A binder for this site on a bacterial GreA/GreB transcription elongation factor C-terminal domain faces a mixed chemical problem. Hydrophobic side chains lie among acidic and basic ones, and covering the first kind risks stripping water from the second without offering them a partner.

The target sequence is: MQTVAAVVPARARAQAKDRVELGCRVVVREARSRRAHTLTLVSPGEADPERDHISTESPLGQALLGRRLGESITIRAPIGELQYHIIEIT

The starting binder, a nanobody, is: QVQLVESGGRLVQTGGSLRLSCAASGDGLSRYIMGWFRQAPGKEREFVAAIDPSGDVTYYADSVAGRFTISRDNAKNTVALQMNSLKPEDTAIYYCAARRPRISPGTEPYWGQGTQVTVSS

Numbering runs sequentially along each chain, not by an antibody scheme. Every structure and binding effect here is predicted by computation rather than measured. Edits are always to the binder, and each trial is compared with the baseline, the best design so far.

## Trial 1: Positions 103, 106 and 107

In the binder's CDR3 loop, I103 packs against the target's H37, L39, L60 and Y84, G106 has no steady contact, and T107 grazes target E50. How would I to P at position 103, G to I at position 106 and T to D at position 107 change engagement?

Prediction: Engagement weakens. No reliable pose emerges, and the three edits cannot be judged separately.

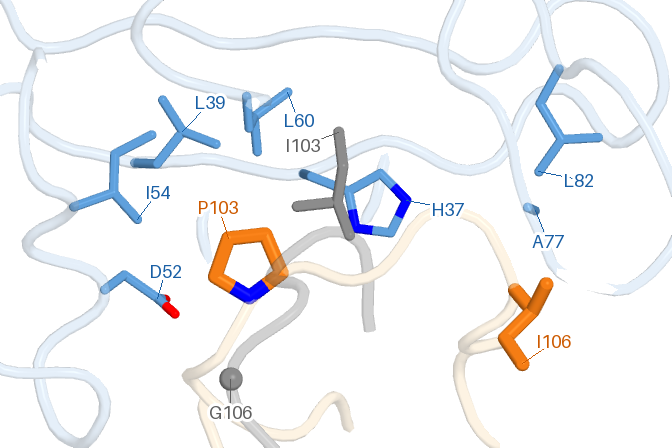
The edits at 103 and 106 near target H37, L39 and L60, with old side chains gray, new ones orange and target residues blue. Only one of the repeated predictions is pictured each time, with dashes for its possible hydrogen bonds; the text goes by what most predictions agree on, which may be fewer bonds.

## Trial 2: Positions 106 and 107

Suppose binder I103 keeps its contacts. Can we order just G to I at position 106 and T to D at position 107 without losing binding?

Prediction: No, binding likely drops, again without a reliable pose. The proline is therefore not needed for the loss. Aspartate may be repelled by the target's E50, or replacing glycine may strain the loop.

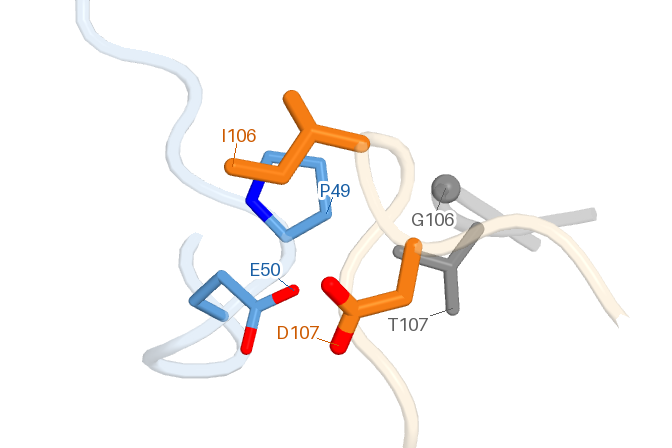
The edits at 106 and 107, laid onto the earlier pose beside target P49 and E50.

## Trial 3: Positions 99, 103 and 106

Binder R99, like G106, has no steady contact, while I103 sits in its hydrophobic patch. With R to I at position 99, I to P at position 103 and G to I at position 106, does the nanobody bind less or more avidly?

Prediction: More avidly, and this becomes the baseline. I99 packs on target P78, I106 on P49, and P103 on H37, L39 and Y84. Binder R100 gains a salt bridge to target E50. Added hydrophobic contact and a stiffer loop may both help. Two of these edits appeared in trial 1, which casts suspicion on D107, although I99 could also explain the difference.

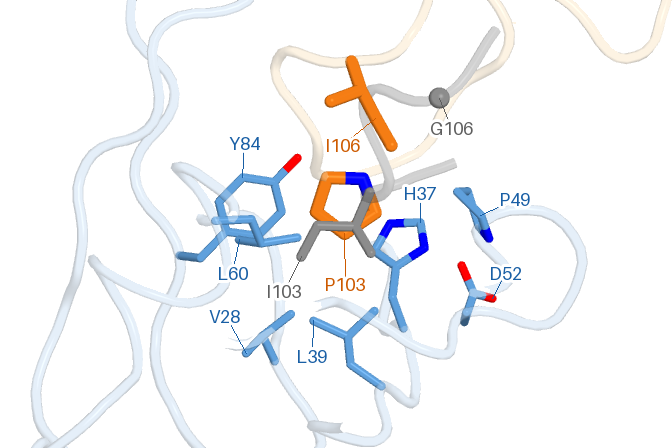
The edits at 103 and 106 among target H37, L39, P49 and Y84.

## Trial 4: Positions 59, 99 and 103

Binder Y59, in CDR2, rests on the target's R32 and I79. I99 touches target P78, and P103 touches H37, L39 and Y84. What do Y to H at position 59, I to S at position 99 and P to L at position 103 do to engagement?

Prediction: They weaken it greatly, leaving no dependable pose. Two packing residues become smaller and more polar while the loop loses a proline, and any of these could contribute.

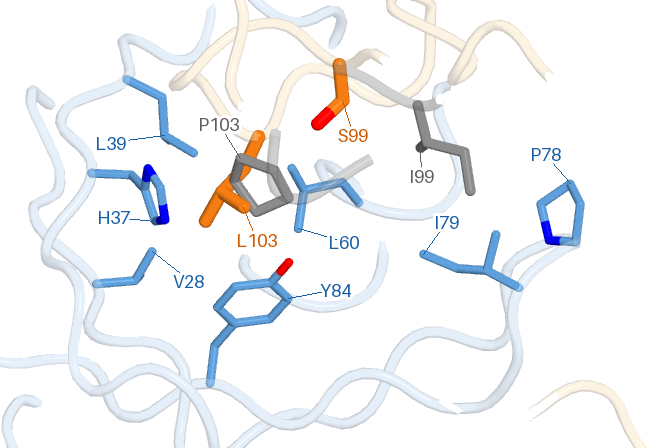
The edits at 99 and 103 near target H37, P78 and Y84.

## Trial 5: Positions 33, 59 and 103

Binder I33, in CDR1, shares the target's I79 with Y59, and P103 holds the patch around target H37. Is it safe to order I to L at position 33, Y to A at position 59 and P to I at position 103?

Prediction: No, binding likely drops sharply. The model finds no convincing placement. Losing the tyrosine ring is a plausible cause, but this trial does not isolate it.

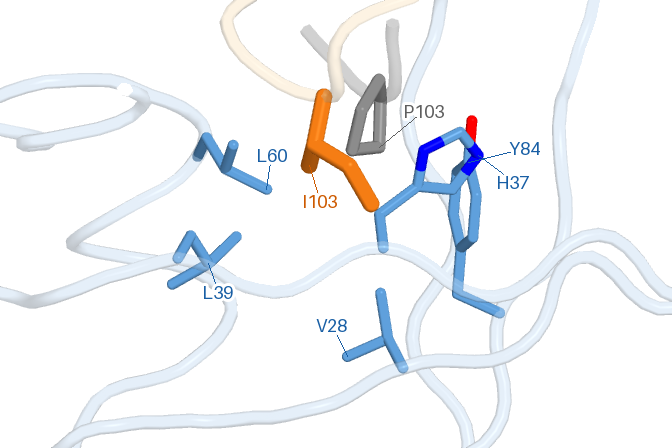
P to I at position 103 beside target H37, L39, L60 and Y84.

## Trial 6: Positions 59, 102 and 109

Binder R102 forms salt bridges with the target's E50 and D52, P109 packs on target P78, and Y59 lies against R32 and I79. Do Y to Q at position 59, R to A at position 102 and P to W at position 109 give less or more avid binding?

Prediction: Far less avid, with no trustworthy pose. Removing a ring, deleting a charge partner and adding bulk could each be costly.

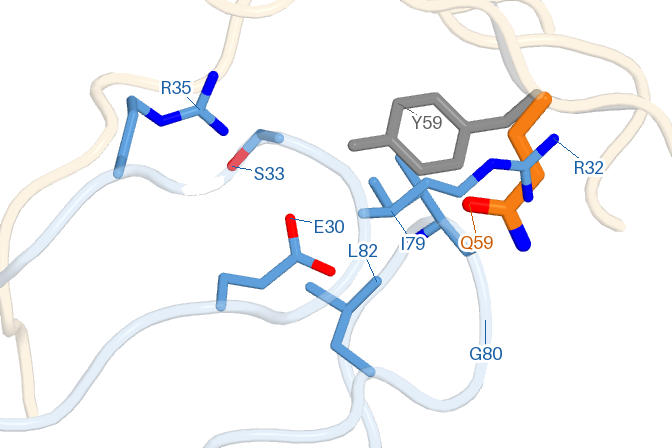
Y to Q at position 59, laid onto the earlier pose near target R32 and I79.

## Trial 7: Position 105

Binder P105 only brushes the target's L60. How would P to L at position 105 change engagement?

Prediction: It strengthens engagement greatly and is carried forward. L105 packs on target P49 and E50. Binder S104 takes over from R102 in hydrogen bonding to the backbone of target P49, I106 leaves P49, and binder P53 meets target R35. Leucine probably supplies useful nonpolar surface while letting the loop settle differently.

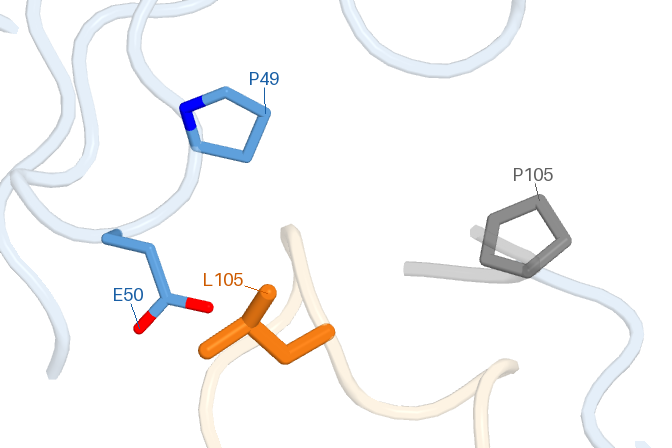
P to L at position 105 beside target P49 and E50, with the old binder laid onto the new pose.

## Trial 8: Positions 53, 59 and 103

Binder P53 now packs on the target's R35, Y59 on R32 and I79, and P103 on H37, L60 and Y84. Can we order P to R at position 53, Y to S at position 59 and P to I at position 103 without worry?

Prediction: No, binding likely falls steeply. I103 adds target L39, but R53 and S59 make no steady contact, and binder V57 loses target R32. Serine is probably too short to stand in for the ring, and arginine may be repelled by target R35.

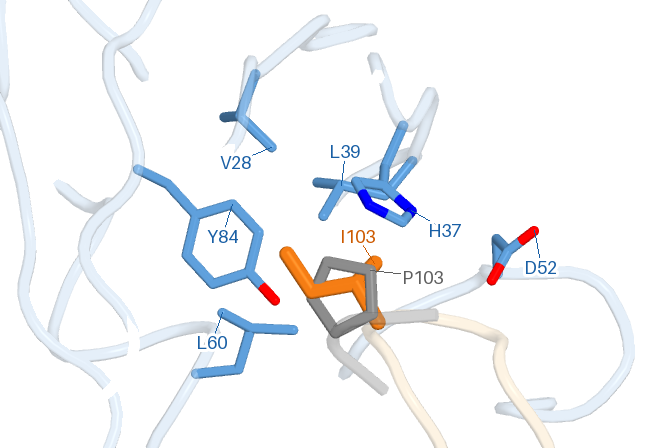
P to I at position 103 among target H37, L39, L60 and Y84.

## Trial 9: Position 107

Binder T107 now skims the target's R76, A77 and P78. Does T to M at position 107 make binding less or more avid?

Prediction: About equally avid, so the baseline stays. Methionine packs on all three residues, yet the extra contact brings no clear benefit.

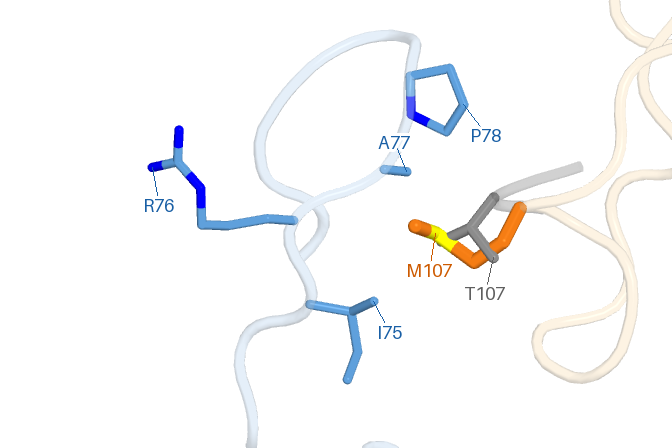
T to M at position 107 alongside target R76, A77 and P78.

## Trial 10: Position 103

Binder P103 sits against the target's H37, L60 and Y84. What does P to L at position 103, alone, do to engagement?

Prediction: It weakens engagement greatly. Leucine trades target H37 for L39, while binder P53 loses target R35 and binder I106 loses target A77. These more distant losses suggest that proline holds a loop shape on which other contacts depend.

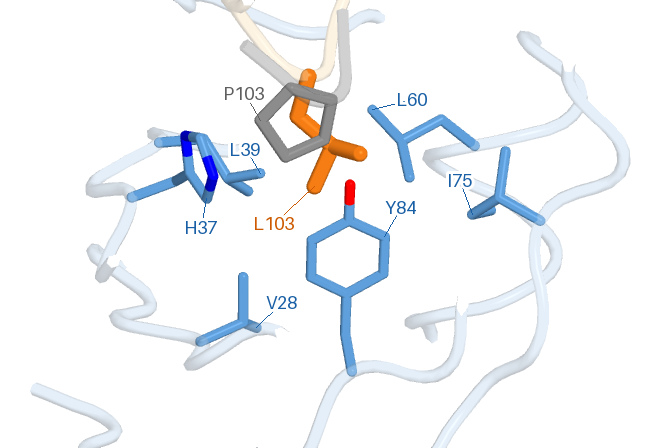
P to L at position 103 near target H37, L39, L60 and Y84.

## Trial 11: Positions 100, 105 and 109

Binder R100 pairs with the target's E50, L105 packs on P49 and E50, and P109 rests on P78. Can we safely order R to E at position 100, L to Q at position 105 and P to V at position 109?

Prediction: No, binding likely drops. E100 has no steady contact, Q105 keeps only target P49, and V109 stays on P78. Reversing the charge that faces E50 is a natural suspect, though the more polar glutamine may also cost something.

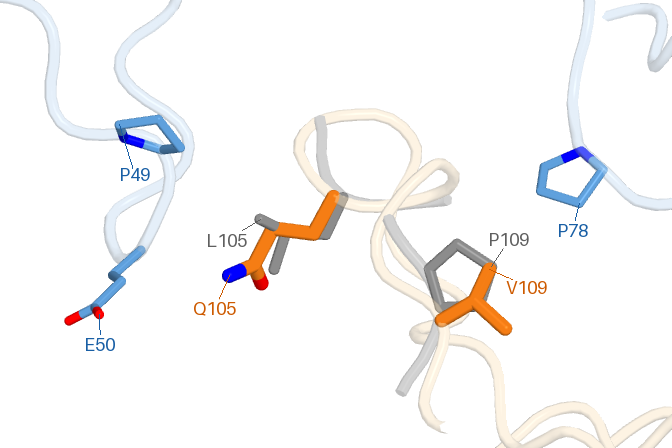
The edits at 105 and 109 with target P49, E50 and P78.

## Trial 12: Positions 59 and 107

Binder Y59 packs on the target's R32 and I79, and T107 lightly touches R76, A77 and P78. With Y to W at position 59 and T to L at position 107, is binding less or more avid?

Prediction: Less avid. W59 keeps both partners and L107 packs on target A77, but binder P53 loses target R35. The larger ring may nudge CDR2, though these contacts do not settle which edit is responsible.

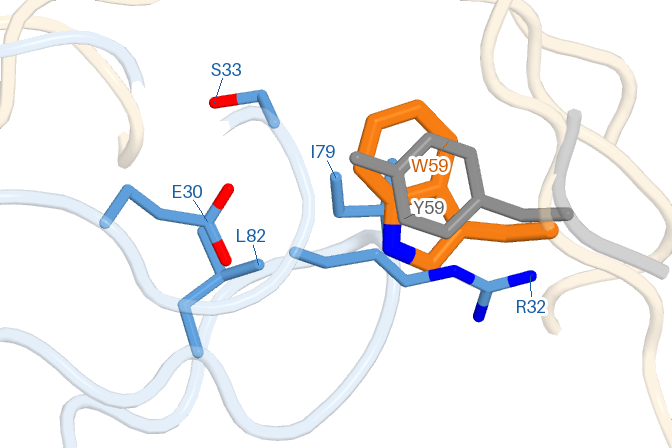
Y to W at position 59 beside target R32 and I79.

## Trial 13: Position 102

Binder R102 hydrogen bonds to the backbone of the target's E50 and forms a salt bridge with D52. How would R to Y at position 102 change engagement?

Prediction: It weakens engagement greatly. Tyrosine only grazes target D52, and new contacts elsewhere do not compensate. This acidic loop appears to need the charge and hydrogen bond donors that arginine brings.

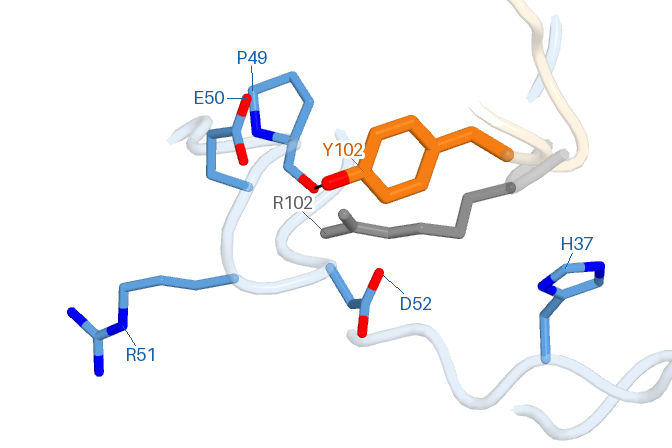
R to Y at position 102 near target E50 and D52.

## Trial 14: Positions 103, 106 and 109

Binder P103 touches the target's H37, L60 and Y84, I106 now packs on A77 and L82, and P109 meets P78. Can we order P to I at position 103, I to G at position 106 and P to I at position 109 and keep binding?

Prediction: No, a large drop is expected. I103 adds target L39 and I109 keeps P78, but G106 has no steady contact and binder R100 loses its salt bridge. Removing two prolines and adding a glycine may leave the loop too flexible.

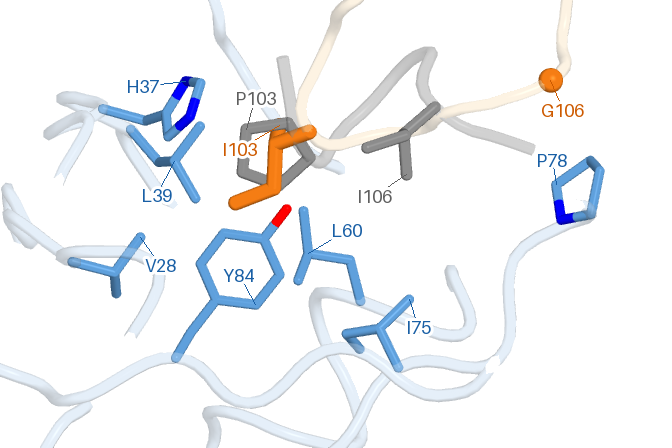
The edits at 103 and 106 near target H37, L60, P78 and Y84.

## Trial 15: Positions 104 and 109

Binder S104 packs on the target's P49 and hydrogen bonds to its backbone and to D52, while P109 lies on P78. Do S to A at position 104 and P to V at position 109 give less or more avid binding?

Prediction: More avid, and both edits join the baseline. A104 still packs on target P49 and V109 on P78, while binder E108 comes close to the like-charged target E50. The contacts do not explain the gain. Perhaps serine's hydrogen bonds never repay the cost of shedding water, or valine fits the loop better.

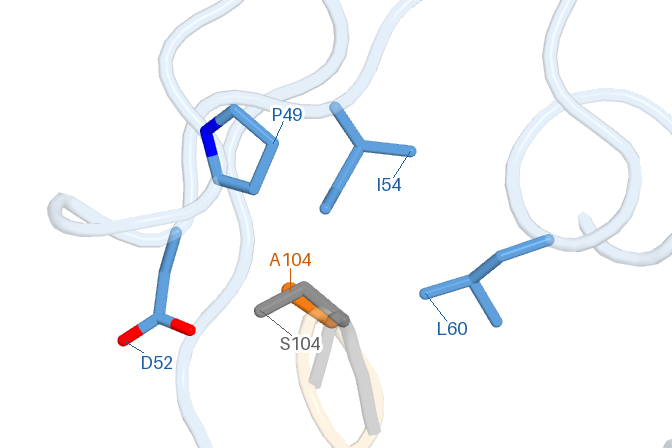
S to A at position 104 beside target P49 and D52.

## Trial 16: Position 109

Binder V109 packs on the target's P78. What does V to R at position 109 do to engagement?

Prediction: It weakens engagement greatly. Arginine still touches P78 but gains no salt bridge, so it may be bringing an unpaired charge into a nonpolar contact.

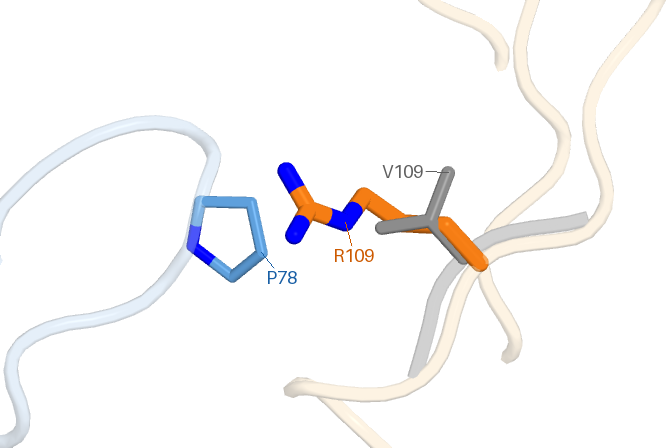
V to R at position 109 against target P78.

## Trial 17: Positions 100 and 105

Binder R100 forms its salt bridge with the target's E50, and L105 packs on P49. Can we order the conservative pair R to K at position 100 and L to M at position 105 without losing binding?

Prediction: No, binding likely drops. K100 keeps the salt bridge and M105 packs on target P49 and E50, so the contacts offer no clear cause. Lysine's smaller charged group or methionine's flexibility may matter.

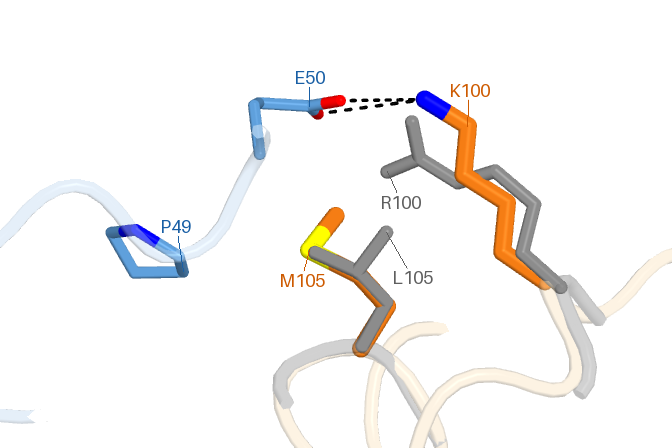
The edits at 100 and 105 beside target P49 and E50.

## What the target wants

The best design is that of trial 15, which has a confidently modelled interface and is predicted to bind far better than the start. It carries I99, P103, A104, L105, I106 and V109.

Its sequence is: QVQLVESGGRLVQTGGSLRLSCAASGDGLSRYIMGWFRQAPGKEREFVAAIDPSGDVTYYADSVAGRFTISRDNAKNTVALQMNSLKPEDTAIYYCAAIRPRPALITEVYWGQGTQVTVSS

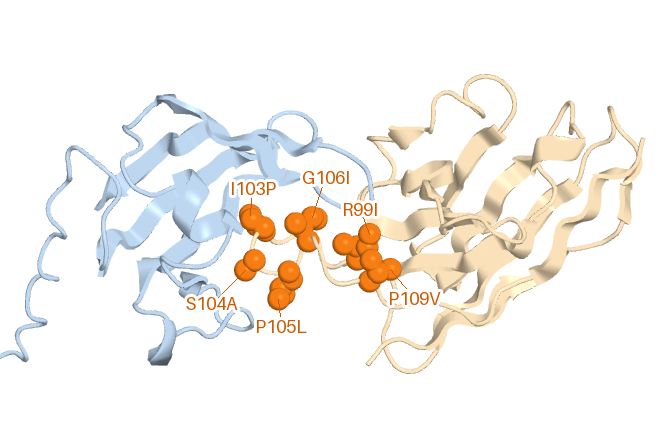
The final complex, with the target pale blue, the binder pale orange and side chains that differ from the start as orange spheres.

The predictions favor nonpolar cover for the target's P78 and I79, supplied by binder F37 and V109 on the first and by I33, F47, A50 and Y59 on the second. Y59 also joins V57 and T58 in holding target R32. Every variant replacing that tyrosine fares worse, though each carries other edits.

In CDR3, the predictions favor arginines at 100 and 102 facing the target's acidic E50 and D52, and proline at 103 against H37, L60 and Y84. They favor leucine at 105 on target P49, with a small alanine beside it at 104, and isoleucine at 106 on target A77 and L82.

They argue against tyrosine at 102, leucine at 103 and arginine at 109, and, less directly, against acids at 100 or 107. Extra contact alone, as with methionine at 107, does not guarantee better predicted binding.